# Mutations in an antibody Fv modelled against an Ilumatobacter UPF0102 protein

The target was UPF0102 protein KDB37_07255 from Ilumatobacter (residues unprefixed): MTRDRSNQARGAWGESRAARHLRSLGFDIVDEQWRAPEVELRGDIDLVARRDDLVVFCEVKARRAGSPGGAVSAVTPAKQAQVRILAESWLRAAGSPPVDVRFDVVAIDGVRLTHYEAAF

The starting Fv (heavy chain H:, light chain L:, each numbered sequentially) was: VH: EVQLVESGGGLVQPGGSLRLSCAASGFDFNKLQINWVRQAPGKGLEWVGQIYLFFSPGTTHYAESVKGRFTISRDDSKNSLYLQMNSLKTEDTAVYYCARLKISSKKGAYWGQGTTVTVSS VL: DIVMTQTPLSLSVTPGQPASISCKSSQSLRDVFGLDFLNWVLQKPGQSPQRLIYESSNRASGVPDRFSGSGSGTDFTLKISRVEAEDVGVYYCMQLKVPPTFGQGTKLEIK

The two are predicted to dock like this:
């Protein structure tokens, strides 16, 4: 993590709201801010959630305080690719369980939360 | 519901190759995780390998006994998986099943009917 | 790999009597939420395997209530309260926490 403290605090707040939202849909939160054991793999997965035989890798996007215009930016193609690589590592670390996977985005703009299922 | 149908079994000599097929229907193929499981004559069940179809070309894992010899692949246009078996040994003689294994769901576990592979001189 | 050990390997049961099959894993099958990644499957003569029990104790769809699963962690049991002729076959426990592995199988026969 190379973000300043205000970004980290905003991320933690957004991740808590996203986790509560996923739990309300019947998901269990299996991991948070998960990092791969492979030393060459960088970054983390914001949330890993499971419901039955479905594992969701969820990226959380929160609007910075005071940003004009207010739009929460999309997850970049580079971040999408990183999350997919990390998800493969997560599956290996979990013992390659017979689960289905999905990649979601939860976008938070102030109090408004939008959940994009199968976003990428 | 998902239907899984295996085909391509037969008689092959040791050291030979054979490709099995598993046709899947009834679901969004690209969202599945599918396993190959085999059963030697008179023996129990043995897991062979699996593929996560959500990834491209698909993330695979194999049992140690077949690693390096067997390869799982897919053809999305036919909703099919393949098990390419190379350097076959007599110990590979078995009925081969493709299966959707389920951890938590009350329904949705599926096994195909199986296809028989015989490795013999 | 997680080794799954079943006992007994063979049962001969009079119709109407109970049967019990034990399955022991070399490592805990329990996740952080207290769920065990243990299935029981039955392979009837000449048929493909079919799932009976998921998460150690939950019956799959269409499975009669005379079948029950119990246990946790490393020790699991499948019970049939009253064996019927249609219950003949080989029973396997299967773990799904890591790449799947199976017990050796328990052959159930009618006396």
């Amino acid at each position: 993590m190379t973000r300043d403290r205000s970004n980290q605090a905003r991320g933690a707040w957004g991740e808590s709201r996203a986790a509560r939202h996923l739990r309300s849909l019947g998901f269990d939160i299996v991991d948070e801010q998960w990092r791969a054991p492979e030393v060459e793999l960088r970054g983390d997965i914001d949330l890993v959630a499971r419901r039955d035989d479905l594992v969701v890798f969820c990226e959380v996007k929160a609007r910075r305080a005071g940003s004009p215009g207010g739009a929460v930016s999309a997850v970049t193609p580079a971040k999408q690719a990183q999350v997919r690589i990390l998800a493969e590592s997560w599956l290996r670390a979990a013992g390659s369980p017979p689960v289905d996977v999905r990649f979601d985005v939860v976008a938070i703009d102030g109090v408004r939360l939008t959940h994009y299922e199968a976003a990428f | 519901e998902v239907q899984l149908v295996e085909s391509g079994g037969g008689l092959v000599q040791p050291g030979g190759s054979l490709r099995l097929s598993c046709a899947a229907s009834g679901f969004d193929f690209n969202k599945l995780q599918i396993n190959w499981v085999r059963q030697a004559p008179g023996k129990g069940l043995e897991w062979v390998g699996q593929i996560y179809l959500f990834f491209s070309p698909g993330t695979t894992h194999y049992a140690e006994s077949v690693k390096g010899r067997f390869t799982i692949s897919r053809d999305d246009s036919k909703n099919s998986l393949y098990l390419q078996m190379n350097s076959l040994k007599t110990e590979d003689t078995a009925v081969y099943y493709c299966a959707r294994l389920k951890i938590s769901s009350k329904k949705g576990a599926y096994w195909g009917q199986g296809t028989t592979v015989t490795v013999s001189s | 790999d997680i080794v799954m050990t079943q006992t007994p390997l063979s049962l001969s049961v009079t119709p109407g009597q109970p049967a019990s099959i034990s399955c022991k894993s070399s490592q805990s099958l329990r996740d952080v939420f207290g769920l065990d990644f243990l299935n029981w499957v039955l392979q009837k003569p000449g048929q493909s395997p079919q799932r009976l029990i998921y998460e150690s104790s939950n019956r799959a769809s269409g499975v009669p209530d005379r079948f029950s699963g119990s246990g946790s962690g490393t020790d699991f049991t499948l019970k049939i309260s009253r064996v019927e002729a249609e219950d003949v076959g080989v029973y396997y426990c299967m773990q799904l926490k890591v790449p799947p592995t199976f017990g050796q199988g328990t052959k159930l026969e009618i006396k």

All structures and binding effects described here were computed, and would need to be confirmed by experiment.

## F to Y at position H:55, I to F at H:103 and K to F at L:97

When these three mutations were made, predicted binding went down. H:F55 had rested against A87, E88, L91 and F103, H:I103 had touched P98 and made a backbone hydrogen bond to D53, and L:K97 had only grazed the target. The mutant could not be placed reliably, leaving the cause unresolved, and the starting design remained the current lead.

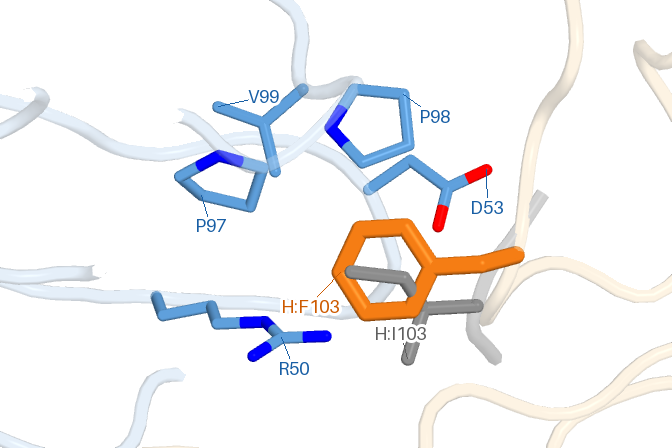
I to F at position H:103 is shown near D53 and P98, with the old side chain gray, the new one orange and target residues blue. Dashes in these pictures mark polar contacts in a single prediction; the description keeps to bonds found in a majority of the models.

## K to D at position H:31, Y to L at H:52 and S to T at H:104

This combination greatly weakened modelled binding. H:Y52 had contacted L91 and V99 and hydrogen-bonded to the backbone of S96 and P97, while H:S104 had engaged R50, D52 and D53, and H:K31 was marginal. No dependable complex emerged, and no single mutation could be blamed.

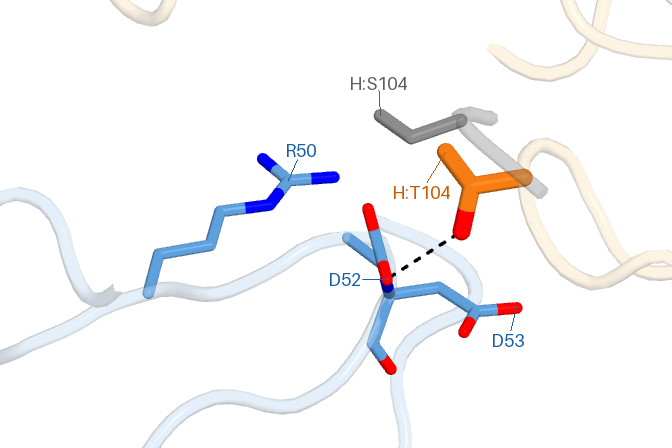
S to T at position H:104 is shown with R50, D52 and D53.

## I to D at position H:103

The prediction for I to D at position H:103 was impaired binding. The mutant's placement was uncertain, but isoleucine had lain against the nonpolar ring of P98. Aspartate would probably cover that ring poorly, while bringing a negative charge close to D53.

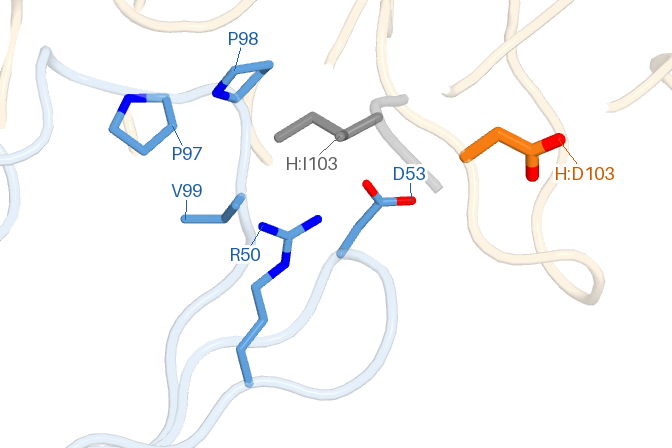
I to D at position H:103 is overlaid on the earlier design's pose, beside D53 and P98.

## I to K at position H:103, F to L at L:33 and F to Y at L:37

Introduced together, these mutations were a large setback for predicted binding. They altered the H:I103 side chain on P98, the L:F33 ring over D28, I29 and V30, and L:F37 at the edge of R50. Lost nonpolar packing was a plausible cause, although no trustworthy structure was available to check it.

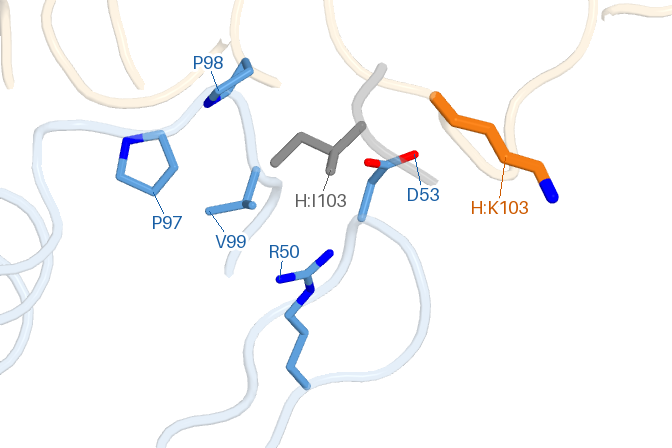
I to K at position H:103 is superimposed on the earlier design's pose, near R50, D53 and P98.

## S to M at position H:56 and L to M at L:96

With both methionines in place, predicted binding went up, and this mutant became the current lead. Position H:56 made no stable target contact before or after. L:M96 met P98 as the leucine had, while H:L101 lost its contact with that proline. The contacts therefore did not explain the gain.

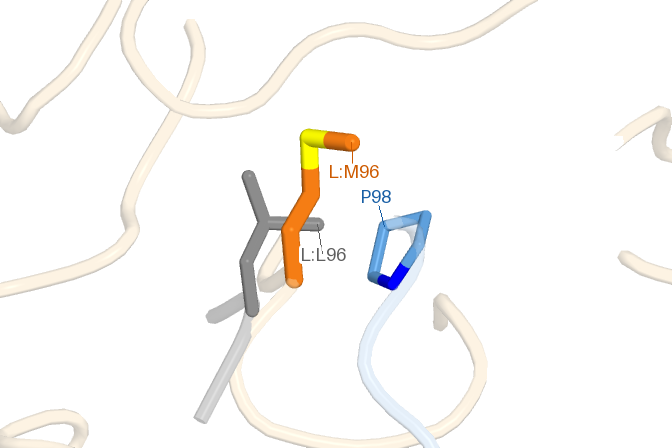
L to M at position L:96 is shown beside P98.

## Y to L at position H:52, I to R at H:103 and F to E at L:37

These mutations sharply weakened computed binding. They removed the tyrosine that had bonded to the backbone of S96 and P97, and put charges where H:I103 had met P98 and L:F37 had leaned on R50. The mutant had no reliable bound orientation, and the three effects could not be separated.

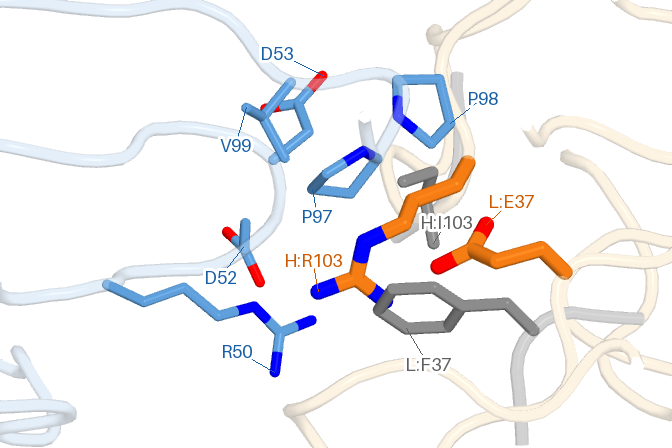
I to R at position H:103 and F to E at L:37 are shown with R50, D53 and P98.

## F to S at position H:55

For F to S at position H:55, the model returned improved binding. Serine gave up the ring's contacts with A87, E88, L91 and F103 and hydrogen-bonded to E88. Neighbouring H:F54 gained contacts with A87 and E88, and H:K31 formed a main-chain hydrogen bond with V101. Removing one of two adjacent rings may have let the other settle against the target helix. The mutation was carried forward.

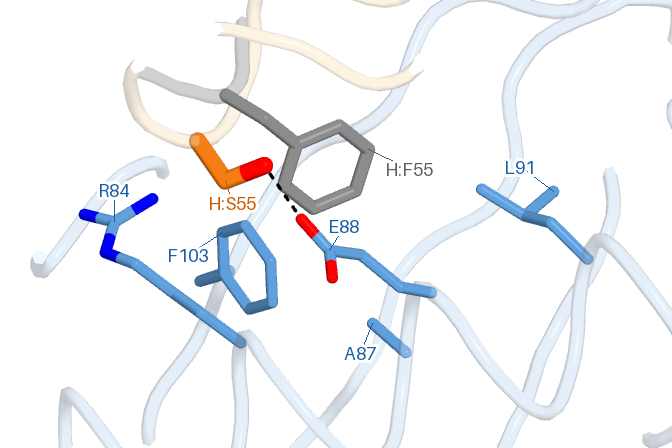
F to S at position H:55 is shown with A87, E88, L91 and F103.

## Y to L at position H:52

Introduced alone, Y to L at position H:52 was a major setback for predicted binding. Tyrosine had combined packing against L91 and S96 with hydrogen bonds to the backbone of S96 and P97. Leucine has neither ring nor hydroxyl, which may be why no convincing complex was found.

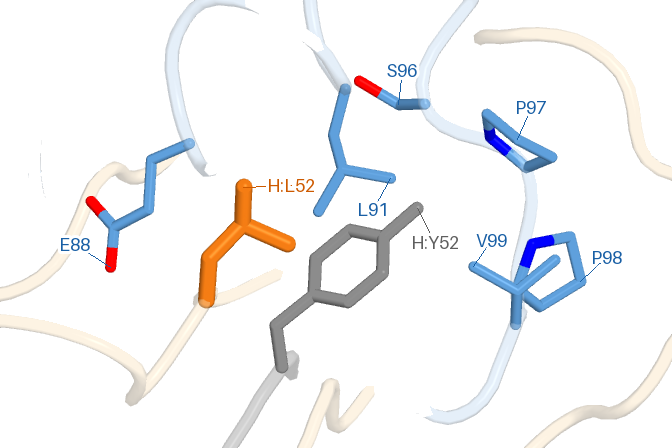
Y to L at position H:52 is shown with L91, S96 and P97.

## K to N at position H:102

When K was changed to N at position H:102, expected binding fell. Asparagine still touched D53 but lost the lysine's salt bridge to D100, and a new bridge between L:E55 and R50 apparently did not compensate. A positive charge seemed to suit this site between two target aspartates.

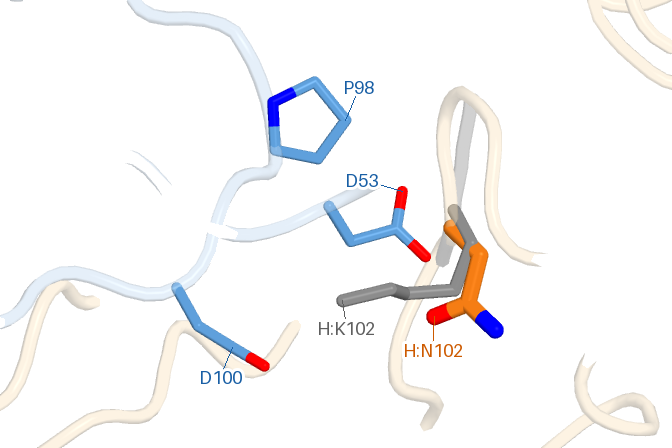
K to N at position H:102 is shown with D53, P98 and D100.

## K to D at position H:31

K to D at position H:31 severely weakened modelled binding. In the current lead, H:K31 paired with the backbone of V101 and lay against V101 and R102. The shorter aspartate may have lost that packing or been repelled by nearby D100, but the mutant's placement was too uncertain to tell.

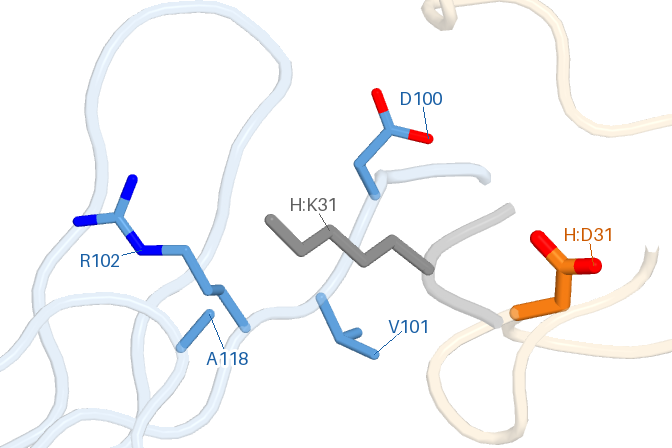
K to D at position H:31 is shown with D100, V101 and R102.

## P to R at position L:100

The computed result for P to R at position L:100 was improved binding. Proline had made no lasting target contact, whereas arginine hydrogen-bonded to the backbone of S96 and lay along P98. L:V98 also gained a main-chain bond with G95 and contact with S96. Arginine's long stem and hydrogen-donating tip probably suited this loop's proline ring and carbonyls. This mutant became the current lead.

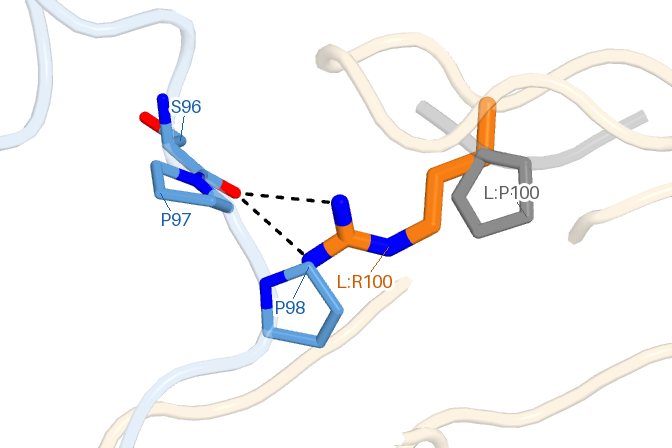
P to R at position L:100 is shown with S96, P97 and P98.

## S to K at position H:104

Introduced into the current lead, S to K at position H:104 was a large setback for predicted binding. Lysine kept the contacts with D52 and D53 but lost serine's hydrogen bond to R50, whose positive charge may have repelled it. Although two contacts appeared elsewhere, H:Y52 released S96 and H:F54 lost its backbone bond to R84, suggesting a wider shift.

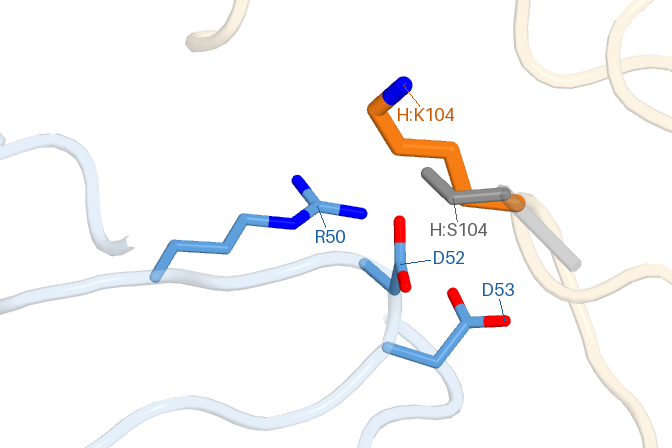
S to K at position H:104 is shown with R50, D52 and D53.

## Y to T at position H:52 and K to L at H:102

When this pair of mutations was made, predicted binding dropped steeply. H:T52 hydrogen-bonded to E88 in place of the tyrosine's contacts with L91, S96 and P97, while H:L102 touched D53 but could not form the salt bridge to D100. Both positions had been sensitive alone, so both losses may have contributed, outweighing new contacts with P97 and D53 elsewhere.

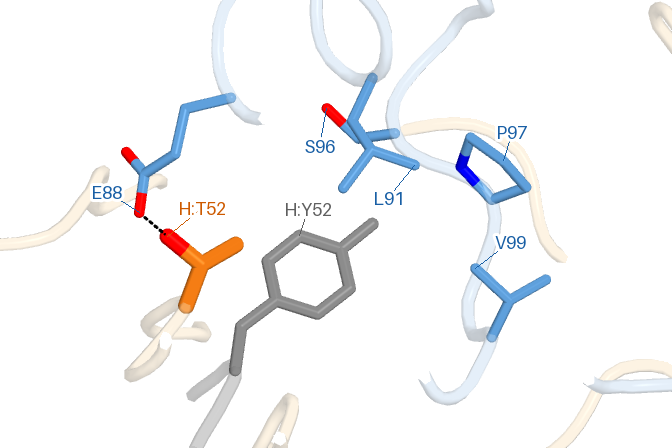
Y to T at position H:52 is shown with E88, L91, S96 and P97.

## I to Y at position H:103 and K to A at L:97

These two mutations greatly weakened computed binding. H:Y103 kept the backbone bond to D53 and extended its packing from P98 to D53, P97 and V99, while position L:97 only brushed G95 in either form. H:K102 and H:S104 also gained polar interactions, so the contacts did not account for the loss.

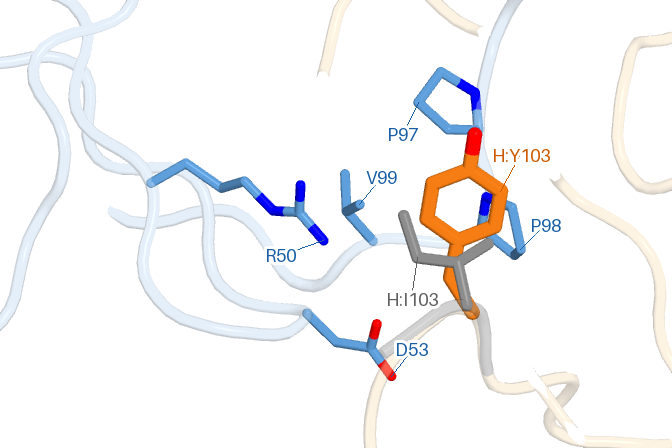
I to Y at position H:103 is shown with D53, P97, P98 and V99.

## L to K at position H:32, Q to N at H:33 and V to A at L:98

Modelling of these mutations gave improved binding, and all three were kept. H:N33 retained contact with P98 and added a backbone hydrogen bond to D100, position H:32 stayed peripheral, and L:A98 gave up valine's hold on G95 and S96. Elsewhere, H:Q50 bonded to the backbone of S96, H:T59 packed against E88 and H:H61 met R92, while packing was lost between H:Y52 and S96 and between L:F33 and R50. The gain could not be assigned to one mutation.

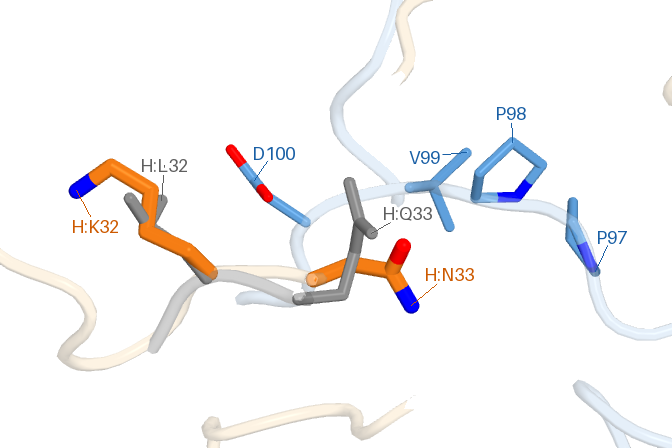
Q to N at position H:33 and L to K at H:32 are shown with target residues P97 to D100.

## N to R at position H:35

Placed in the current lead, N to R at position H:35 was a severe setback for expected binding. Arginine pressed against P98, which asparagine had scarcely reached, but H:L101 lost that proline, H:H61 lost R92 and H:S105 lost its backbone bond to D53. The bulky residue may have crowded the interface, despite regained contacts from H:Y52 to S96 and H:S55 to E88.

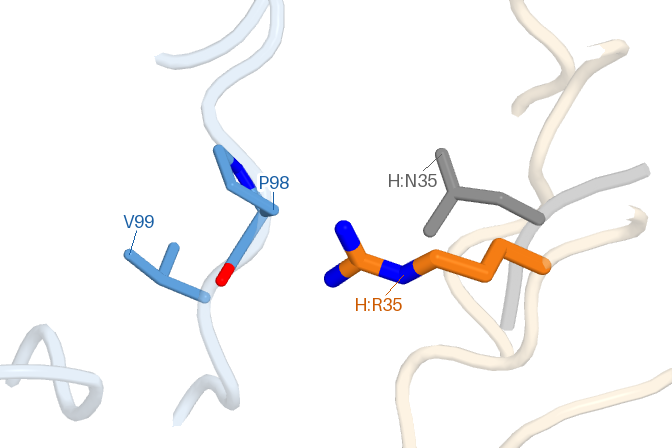
N to R at position H:35 is shown with P98 and V99.

## The final design and the target's preferences

The best design carried H:K32, H:N33, H:S55, H:M56, L:M96, L:A98 and L:R100, and was predicted to bind far better than the starting Fv, with a confidently modelled interface.

Its sequence was: VH: EVQLVESGGGLVQPGGSLRLSCAASGFDFNKKNINWVRQAPGKGLEWVGQIYLFSMPGTTHYAESVKGRFTISRDDSKNSLYLQMNSLKTEDTAVYYCARLKISSKKGAYWGQGTTVTVSS VL: DIVMTQTPLSLSVTPGQPASISCKSSQSLRDVFGLDFLNWVLQKPGQSPQRLIYESSNRASGVPDRFSGSGSGTDFTLKISRVEAEDVGVYYCMQMKAPRTFGQGTKLEIK

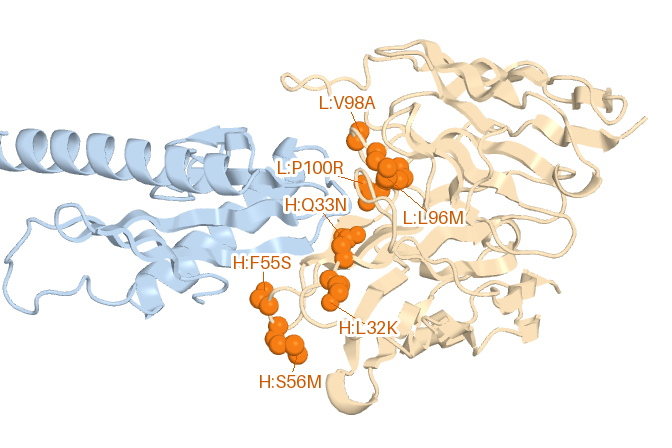
The final complex is shown with the target pale blue, the binder pale orange and side chains that differ from the start as orange spheres.

The predictions favored a binder that surrounded P98 and hydrogen-bonded to the adjacent backbone. H:N33, H:L101, H:I103, L:M96 and L:R100 enclosed the proline, while H:Q50, H:Y52 and L:R100 supplied the bonds. Single mutations supported tyrosine at H:52 and arginine at L:100.

Around this centre, the target helix was best served by an aromatic H:F54 beside a small polar residue at H:55, with H:T59 on E88. H:R100 paired with D100, the backbone from H:103 to H:105 held D53, and L:F33 covered D28 and V30. The models also preferred lysine at H:31 and H:102 and serine at H:104, although their respective bonds to V101, D100 and R50 did not persist in the final structure.

The predictions argued against leucine at H:52, aspartate at H:31 or H:103, and long basic side chains at H:35 or H:104. Every mutant with a charged or aromatic replacement for H:I103 fared worse, though most carried other mutations too, so a compact aliphatic side chain remained the favored choice there.